# Mutations in an antibody Fv against a helix-turn-helix regulator

The target is a helix-turn-helix transcriptional regulator from Eubacteriales, possibly a single domain of the protein. The site is a largely helical surface with charged, polar and aromatic side chains.

Target: MFSKTIFGERIKELRKSHSLTQQDVAAHLHLTRTQVSDMENGKSTTSIERLYMLTLYFDVSADYLLGLSDEPKRR

Starting Fv: VH: QVQLKQSDAELVKPGASVKISCKASGYTFTSAAMHWVKQKPEQGLDWIGYILPRLGLIKYNEKFKDKVTLTADKSSSTASMHLNSLTSEDSAVYFCKRSYYNSDYWGQGTTLTVSS VL: DILMTQSHKFMSTSVGDRVSITCKASQDIDDELAWYQQKPGRSPKVLIYSATKRATGVPDRFTGSGSGTDFTLTISNVQSEDLTDYFCQQDYDRPRTFGVGTKLELK

This is the structural model for those sequences.
């Protein structure tokens, strides 16, 4: 039961909790701002490689980003 | 509880340099970006830039890139802002801030007075 | 740079009233807007983030609305402690920019 909406909402909240812009995230992931915006709004997903980069960037688990856990800590 | 303790007010002469520090406690210093903001009464607030200590990432507002250098010392949980070649236009209150979920944490502010 | 315009530098109100403070962005910033309150001699405090979401510990009388270019902070049942400065900030693009503020005063 993967949800693009949950995935996008969690990325948006993580970005805002660090006071980062969509451009900041886009630069780190090698994406355009529009691609980050689409991801945050649940219009698209991303590659496994970029999921990995997001876990390191925000220091959160992939399970949290994928909606498999409500616990953000990485293990 | 999260606290950001800034260094004391500074009175300096034009042309000097100054370092304003921000010591963090009550959270993992490396887990979040530390932002810096300048406040002048007539001109309002200007965002200066941020440093994300975990990744060594720094971004500046272009307006300040030649004026300001941001650093972080992970061992002391201290972010610092170095301002060079001071003029009267640099007189302001400077804040460090850190966002955490749906709240902000701000330092108490450091007043810089550049007096000719 | 994205210009954030608060059209009123001063607004007069009375305790118990409802007041709306506006902020206009020079381009579409989606919902990337925060509202701050600042009391004299104090550091700013976030009230609203993501245009509409109330920050932790902020009373229900503070409500944010809008998206795109036009944003509003509404204070219902104004209290005496609310008679201070309010400003908006966009997080859409670097550099992050602020409105110059609106001071809420006693009528």
């Amino acid at each position: 039961m993967f949800s693009k909406t949950i995935f996008g909402e969690r990325i948006k909240e993580l970005r805002k909790s660090h006071s980062l812009t969509q451009q900041d995230v886009a630069a780190h992931l090698h994406l355009t701002r529009t691609q980050v915006s689409d991801m945050e709004n649940g219009k698209s997903t991303t590659s496994i490689e970029r999921l990995y980069m997001l876990t390191l960037y925000f220091d959160v688990s992939a399970d949290y980003l994928l909606g498999l856990s409500d616990e953000p800590k990485r293990r | 509880q999260v606290q950001l303790k800034q260094s004391d007010a500074e009175l300096v002469k034009p042309g000097a340099s100054v370092k304003i520090s921000c010591k963090a406690s009550g959270y993992t210093f490396t887990s979040a970006a530390m932002h810096w903001v300048k406040q002048k009464p007539e001109q309002g607030l200007d965002w200066i830039g941020y440093i994300l200590p975990r990744l060594g990432l720094i971004k500046y507002n272009e307006k300040f890139k030649d004026k300001v250098t941001l650093t972080a010392d992970k061992s002391s949980s201290t972010a610092s802002m170095h301002l060079n070649s001071l003029t009267s236009e640099d007189s302001a209150v400077y804040f460090c801030k850190r966002s955490y979920y749906n709240s902000d944490y701000w330092g108490q502010g450091t007043t810089l007075t550049v007096s000719s | 740079d994205i210009l954030m315009t608060q059209s009123h530098k001063f607004m007069s109100t009375s305790v118990g009233d409802r007041v709306s403070i506006t902020c206009k962005a020079s381009q579409d910033i989606d919902d990337e807007l925060a509202w701050y309150q600042q009391k004299p001699g104090r550091s700013p405090k976030v009230l609203i983030y993501s245009a509409t979401k109330r920050a932790t510990g902020v009373p229900d009388r503070f409500t944010g609305s809008g998206s795109g270019t036009d944003f509003t902070l509404t204070i219902s049942n104004v209290q005496s402690e609310d008679l201070t400065d309010y400003f908006c900030q966009q997080d859409y693009d670097r550099p992050r920019t602020f409105g110059v503020g609106t001071k809420l005063e006693l009528k």

Numbering is sequential along each chain. H: and L: mark the binder's heavy and light chains, and unprefixed residues belong to the target. All structures and binding changes are computed, not measured. Each mutant is compared with the parent, the best design at that point.

## L:E32Q

L:E32, in CDR-L1, forms salt bridges with R15 and K16 but lies near the like-charged E40. Where L:E32Q is made, predicted affinity slips. The mutant yields no reliable pose, but the similarly sized, neutral amide suggests that charge matters.

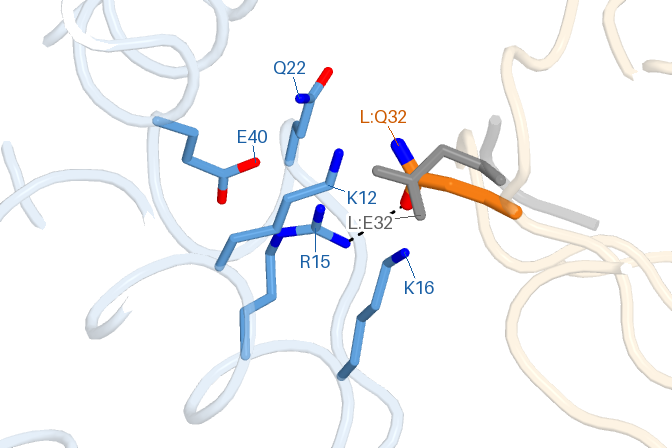
L:E32Q near K12, R15, K16, Q22 and E40, with the old side chain gray, the new one orange and target residues blue. Each close-up shows one of several predicted models, with close polar atoms joined by dashes; the text follows the consensus of the predictions, so the two can differ.

## L:E32R

Arginine reverses the charge facing R15, K16 and E40. The modelled effect on binding is unfavorable. The pose is uncertain, though repulsion from the basic pair plausibly outweighs any attraction to E40.

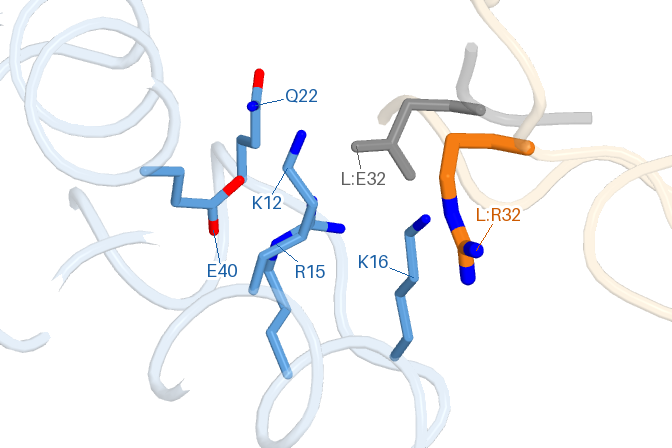
L:E32R near R15, K16 and E40.

## H:Y100D

H:Y100, in CDR-H3, only grazes S17. Should the binder carry H:Y100D, its affinity is expected to rise. The aspartate lies loosely against K16 and S17, where its charge may complement the lysine. H:A32, H:A33 and H:R98 gain contacts at S17 and H18, while H:H35, H:K97 and H:S99 lose hydrogen bonds at H18 and S19. This mutant becomes the parent.

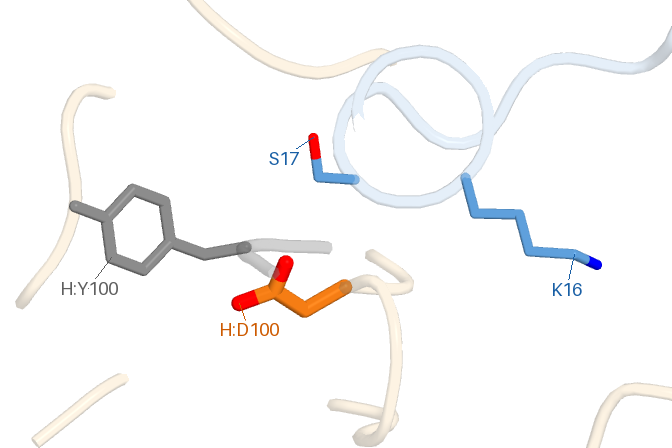
H:Y100D beside K16 and S17.

## L:E32D

Aspartate shortens the acid that bridges R15 and K16. Once L:E32D is in the sequence, predicted affinity is essentially unchanged. Only the K16 bridge survives, and CDR-H1 loses its H18 contacts, so negative charge seems more important than reach. The parent keeps glutamate.

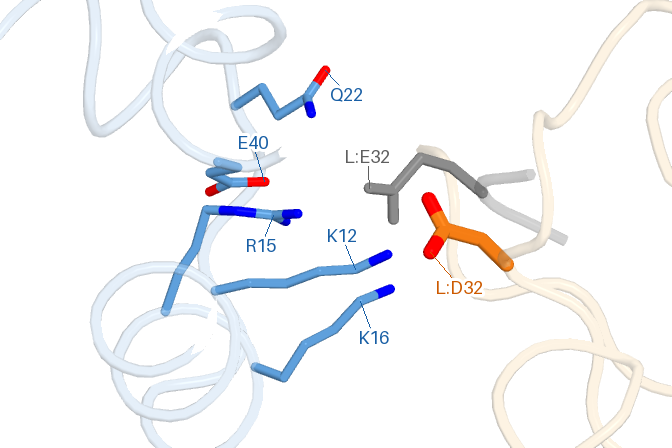
L:E32D near R15, K16 and E40.

## L:D30E

L:D30, in CDR-L1, makes marginal contact with S37. With L:D30E, computed target engagement is comparable to the parent's. The longer side chain hydrogen-bonds to S37, perhaps gaining little over bonding to water. The mutation is not retained.

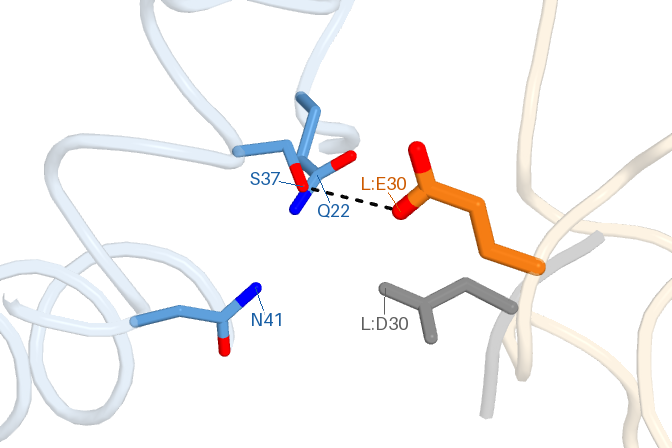
L:D30E near Q22, S37 and N41.

## H:D100Q

H:D100 sits lightly against K16 and S17. In predicted binding, the H:D100Q mutant is impaired. Glutamine makes a backbone-to-backbone hydrogen bond with S17, and the neighboring contacts largely revert to their starting arrangement. Both neutral residues at this position trail aspartate, which points to its charge.

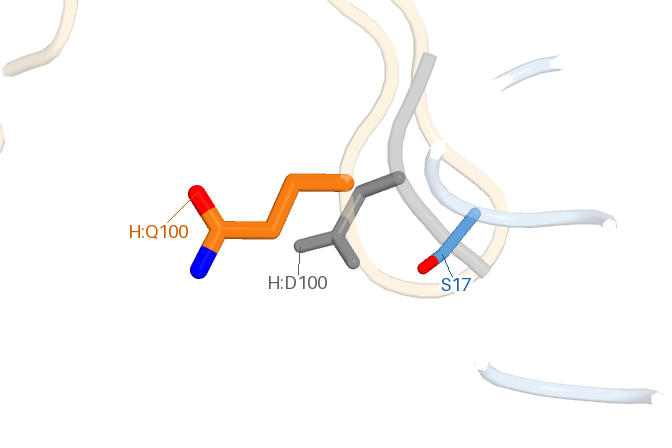
H:D100Q beside S17, with the old binder superimposed on the new pose.

## L:E32I

Isoleucine puts a branched hydrocarbon in place of the acid paired with R15 and K16. Where L:E32I is made, predicted affinity drops sharply. No dependable pose emerges, but a nonpolar group probably leaves these charges without a partner.

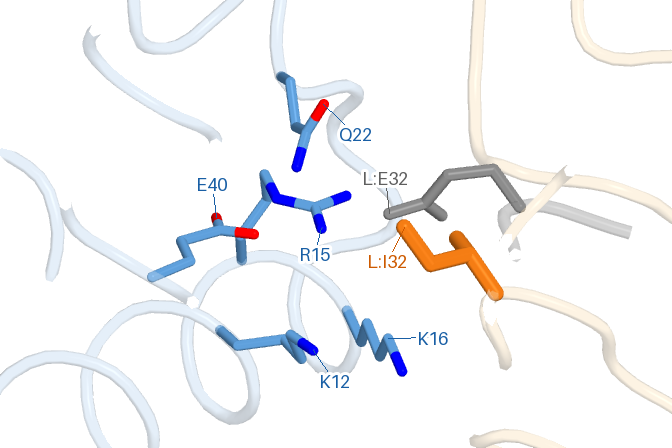
L:E32I near R15, K16 and E40.

## L:R94Y

L:R94, in CDR-L3, forms a salt bridge with D24. The modelled effect of L:R94Y is strongly favorable. Tyrosine hydrogen-bonds to D24 and rests against both T21 and D24, while H:S99 gains packing with S19. The ring's added surface likely more than repays the lost ion pair. This mutant becomes the parent.

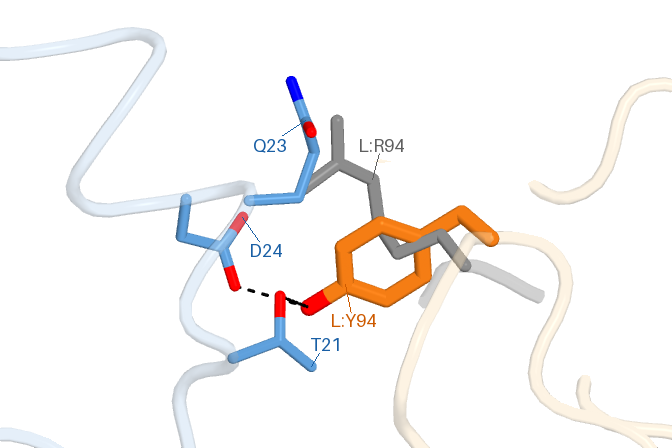
L:R94Y near T21, Q23 and D24.

## H:S99A

H:S99, in CDR-H3, lies against S19 and hydrogen-bonds to it through its backbone. Should the binder carry H:S99A, its affinity is expected to rise. Alanine only brushes K16, S17 and S19. However, H:H35 and H:Y50 now engage S19, and H:L52 replaces CDR-H1 against H18. Removing the hydroxyl may let these neighbors settle closer. The mutation is carried forward.

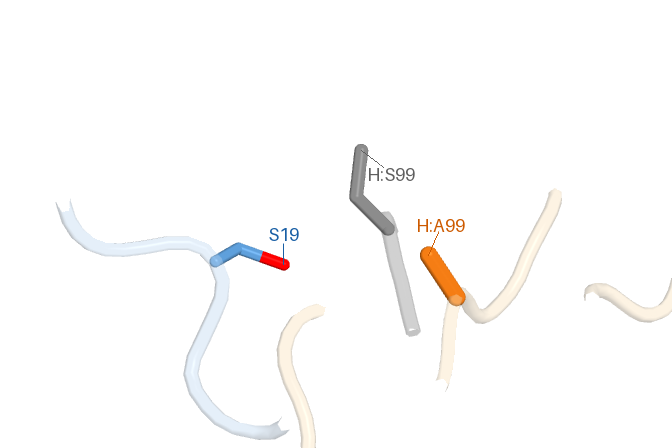
H:S99A beside S19.

## H:R54K

H:R54, in CDR-H2, hydrogen-bonds to H18 and the Y57 backbone and leans on F58. Once H:R54K is in the sequence, predicted affinity is much lower. Lysine merely skims L56, Y57 and D59. Because the charge is conserved, the loss probably reflects the flat guanidinium group and its multiple donors.

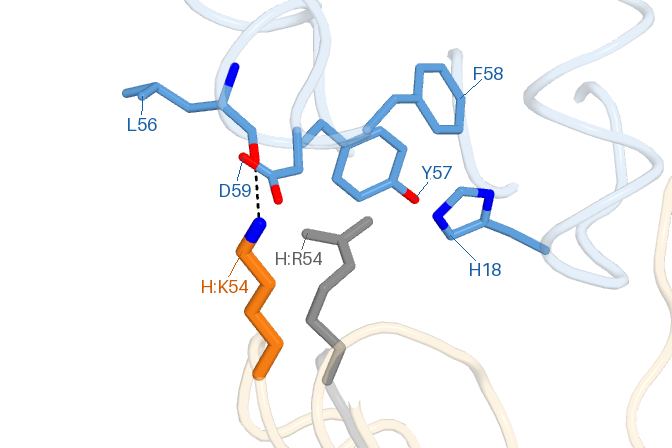
H:R54K near H18, L56, Y57, F58 and D59.

## H:Y101K

H:Y101, in CDR-H3, rests against E13. With H:Y101K, computed target engagement is greatly reduced. Lysine forms no salt bridge with E13 and only grazes it, K16 and S17. H:H35, H:Y50 and H:L52 lose their contacts at S19 and H18 as CDR-H1 regains H18. Lost ring packing and a positive charge near K16 may both contribute.

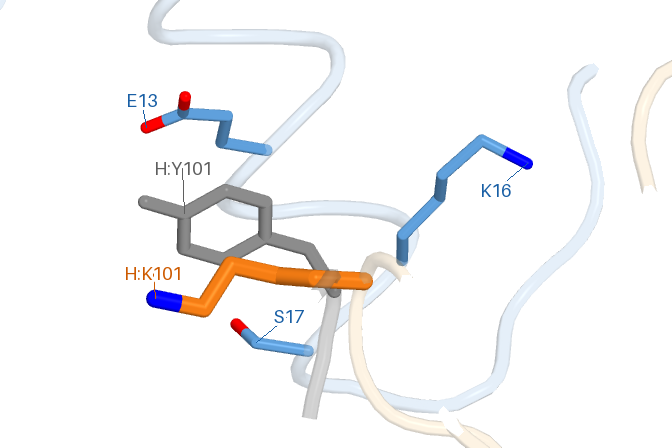
H:Y101K near E13, K16 and S17.

## H:A99L

H:A99 has only faint contact with K16, S17 and S19. In predicted binding, the H:A99L mutant is severely impaired. Leucine does pack against S19, but its nonpolar bulk likely crowds this polar stretch.

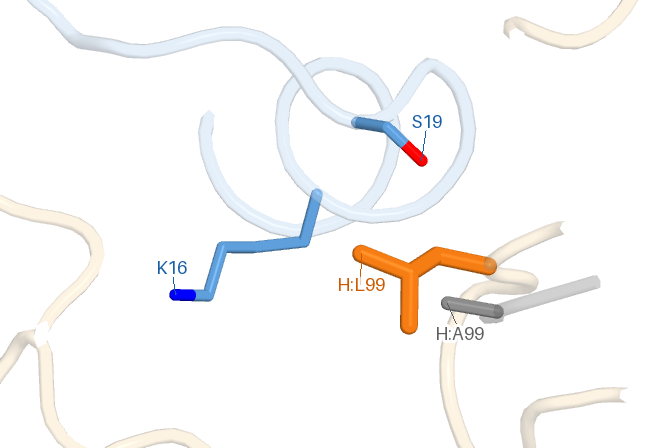
H:A99L near K16 and S19.

## L:Y94N

L:Y94 covers T21 and D24 and hydrogen-bonds to the latter. Where L:Y94N is made, predicted affinity falls steeply. Asparagine keeps the hydrogen bond but loses the packing, and the heavy-chain contacts rearrange as they do with H:Y101K. The ring therefore appears to supply much of tyrosine's benefit.

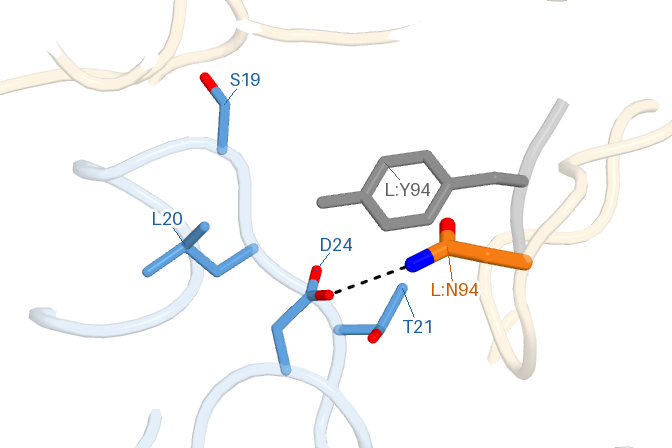
L:Y94N near S19, L20, T21 and D24.

## H:A32T

H:A32, in CDR-H1, lies at the fringe of S17. H:A32T has no appreciable modelled effect on binding. Threonine makes the same slight contact, suggesting room for a small addition but no reward. Alanine stays.

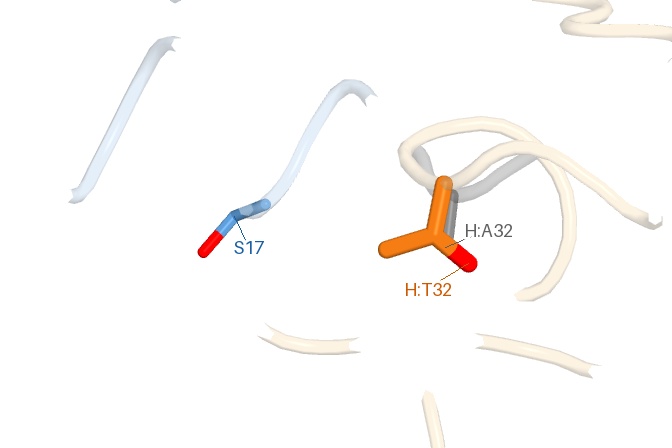
H:A32T beside S17.

## H:L55Y

H:L55, in CDR-H2, sits against Y57. Should the binder carry H:L55Y, its affinity is expected to fall substantially. Tyrosine hydrogen-bonds to the Y57 backbone, but the pose shifts and H:R54 loses its hold on H18, Y57 and F58. The larger ring apparently displaces a valuable neighbor.

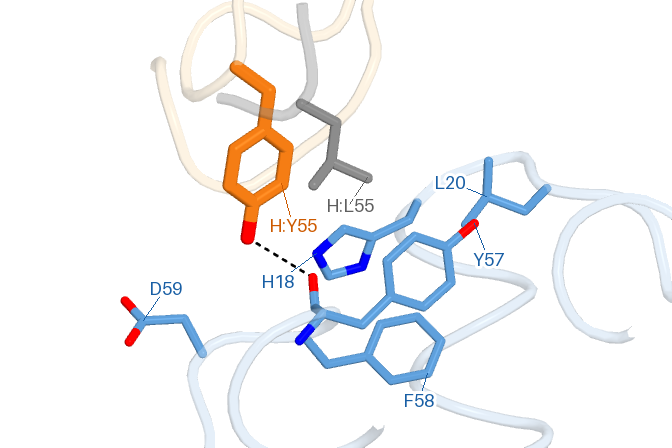
H:L55Y near H18, L20, Y57, F58 and D59.

## L:Y94D

Aspartate replaces the ring that contacts T21 and D24. Once L:Y94D is in the sequence, predicted affinity is lower. The packing disappears, the new acid faces the like-charged D24, and H:Y50 leaves S19. A salt bridge gained between L:D93 and R33 may explain why the penalty is milder than with asparagine.

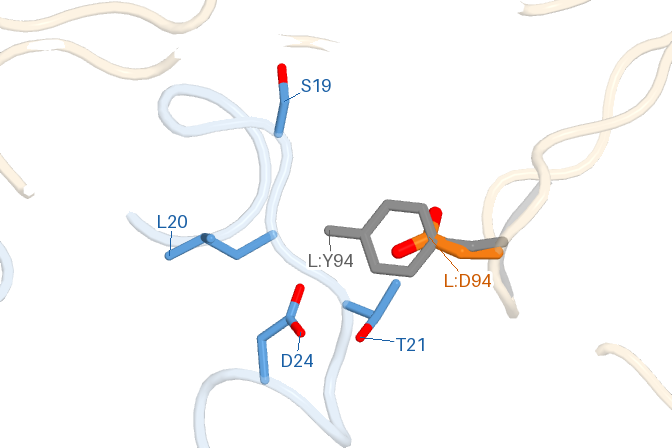
L:Y94D near S19, L20, T21 and D24.

## H:A99R

Arginine introduces a long, basic side chain where alanine brushes K16, S17 and S19. With H:A99R, computed target engagement is far below the parent's. Arginine presses against K16 and S17. As with leucine, bulk is the likely problem, perhaps compounded by repulsion from K16.

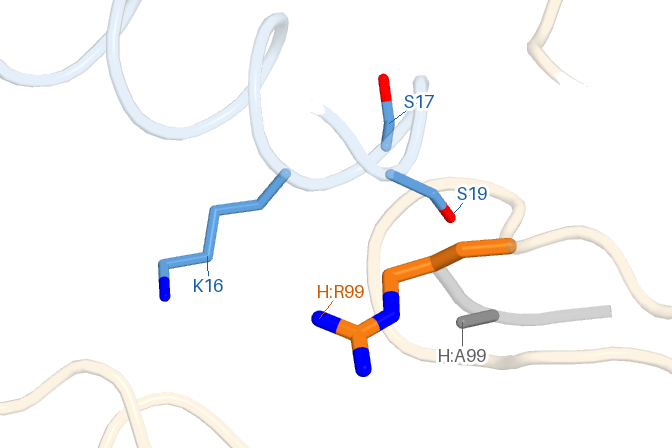
H:A99R near K16, S17 and S19.

## The resulting design

The best design is H:S99A + H:Y100D + L:R94Y, predicted to bind far better than the starting Fv. In its confidently modelled interface, H:D100 hydrogen-bonds to S17 and L:D91 joins L:E32 in pairing with K16.

Final Fv: VH: QVQLKQSDAELVKPGASVKISCKASGYTFTSAAMHWVKQKPEQGLDWIGYILPRLGLIKYNEKFKDKVTLTADKSSSTASMHLNSLTSEDSAVYFCKRADYNSDYWGQGTTLTVSS VL: DILMTQSHKFMSTSVGDRVSITCKASQDIDDELAWYQQKPGRSPKVLIYSATKRATGVPDRFTGSGSGTDFTLTISNVQSEDLTDYFCQQDYDYPRTFGVGTKLELK

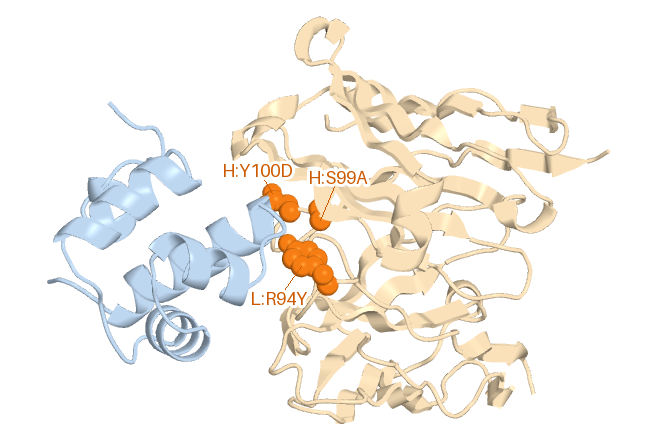
The final complex, with the target pale blue, the binder pale orange and side chains that differ from the start as orange spheres.

## What this target wants

The predictions favor acids around the basic patch of K12, R15 and K16: glutamate or aspartate at L:32 and aspartate at H:100, supported by the untested L:D31 and L:D91. They favor tyrosine at L:94 against T21 and D24, and at H:101 against E13. The surface formed by H18, Y57 and F58 suits arginine at H:54 with leucine beside it at H:55. Near S19, alanine is preferred at H:99, while L:30 and H:32 tolerate modest changes.

The models disfavor neutral or basic residues at L:32, bulk at H:99, lysine at H:54 or H:101, tyrosine at H:55, and small polar replacements for the L:94 ring. An added hydrogen bond or contact is no guarantee of higher predicted affinity, particularly when it disturbs its neighbors.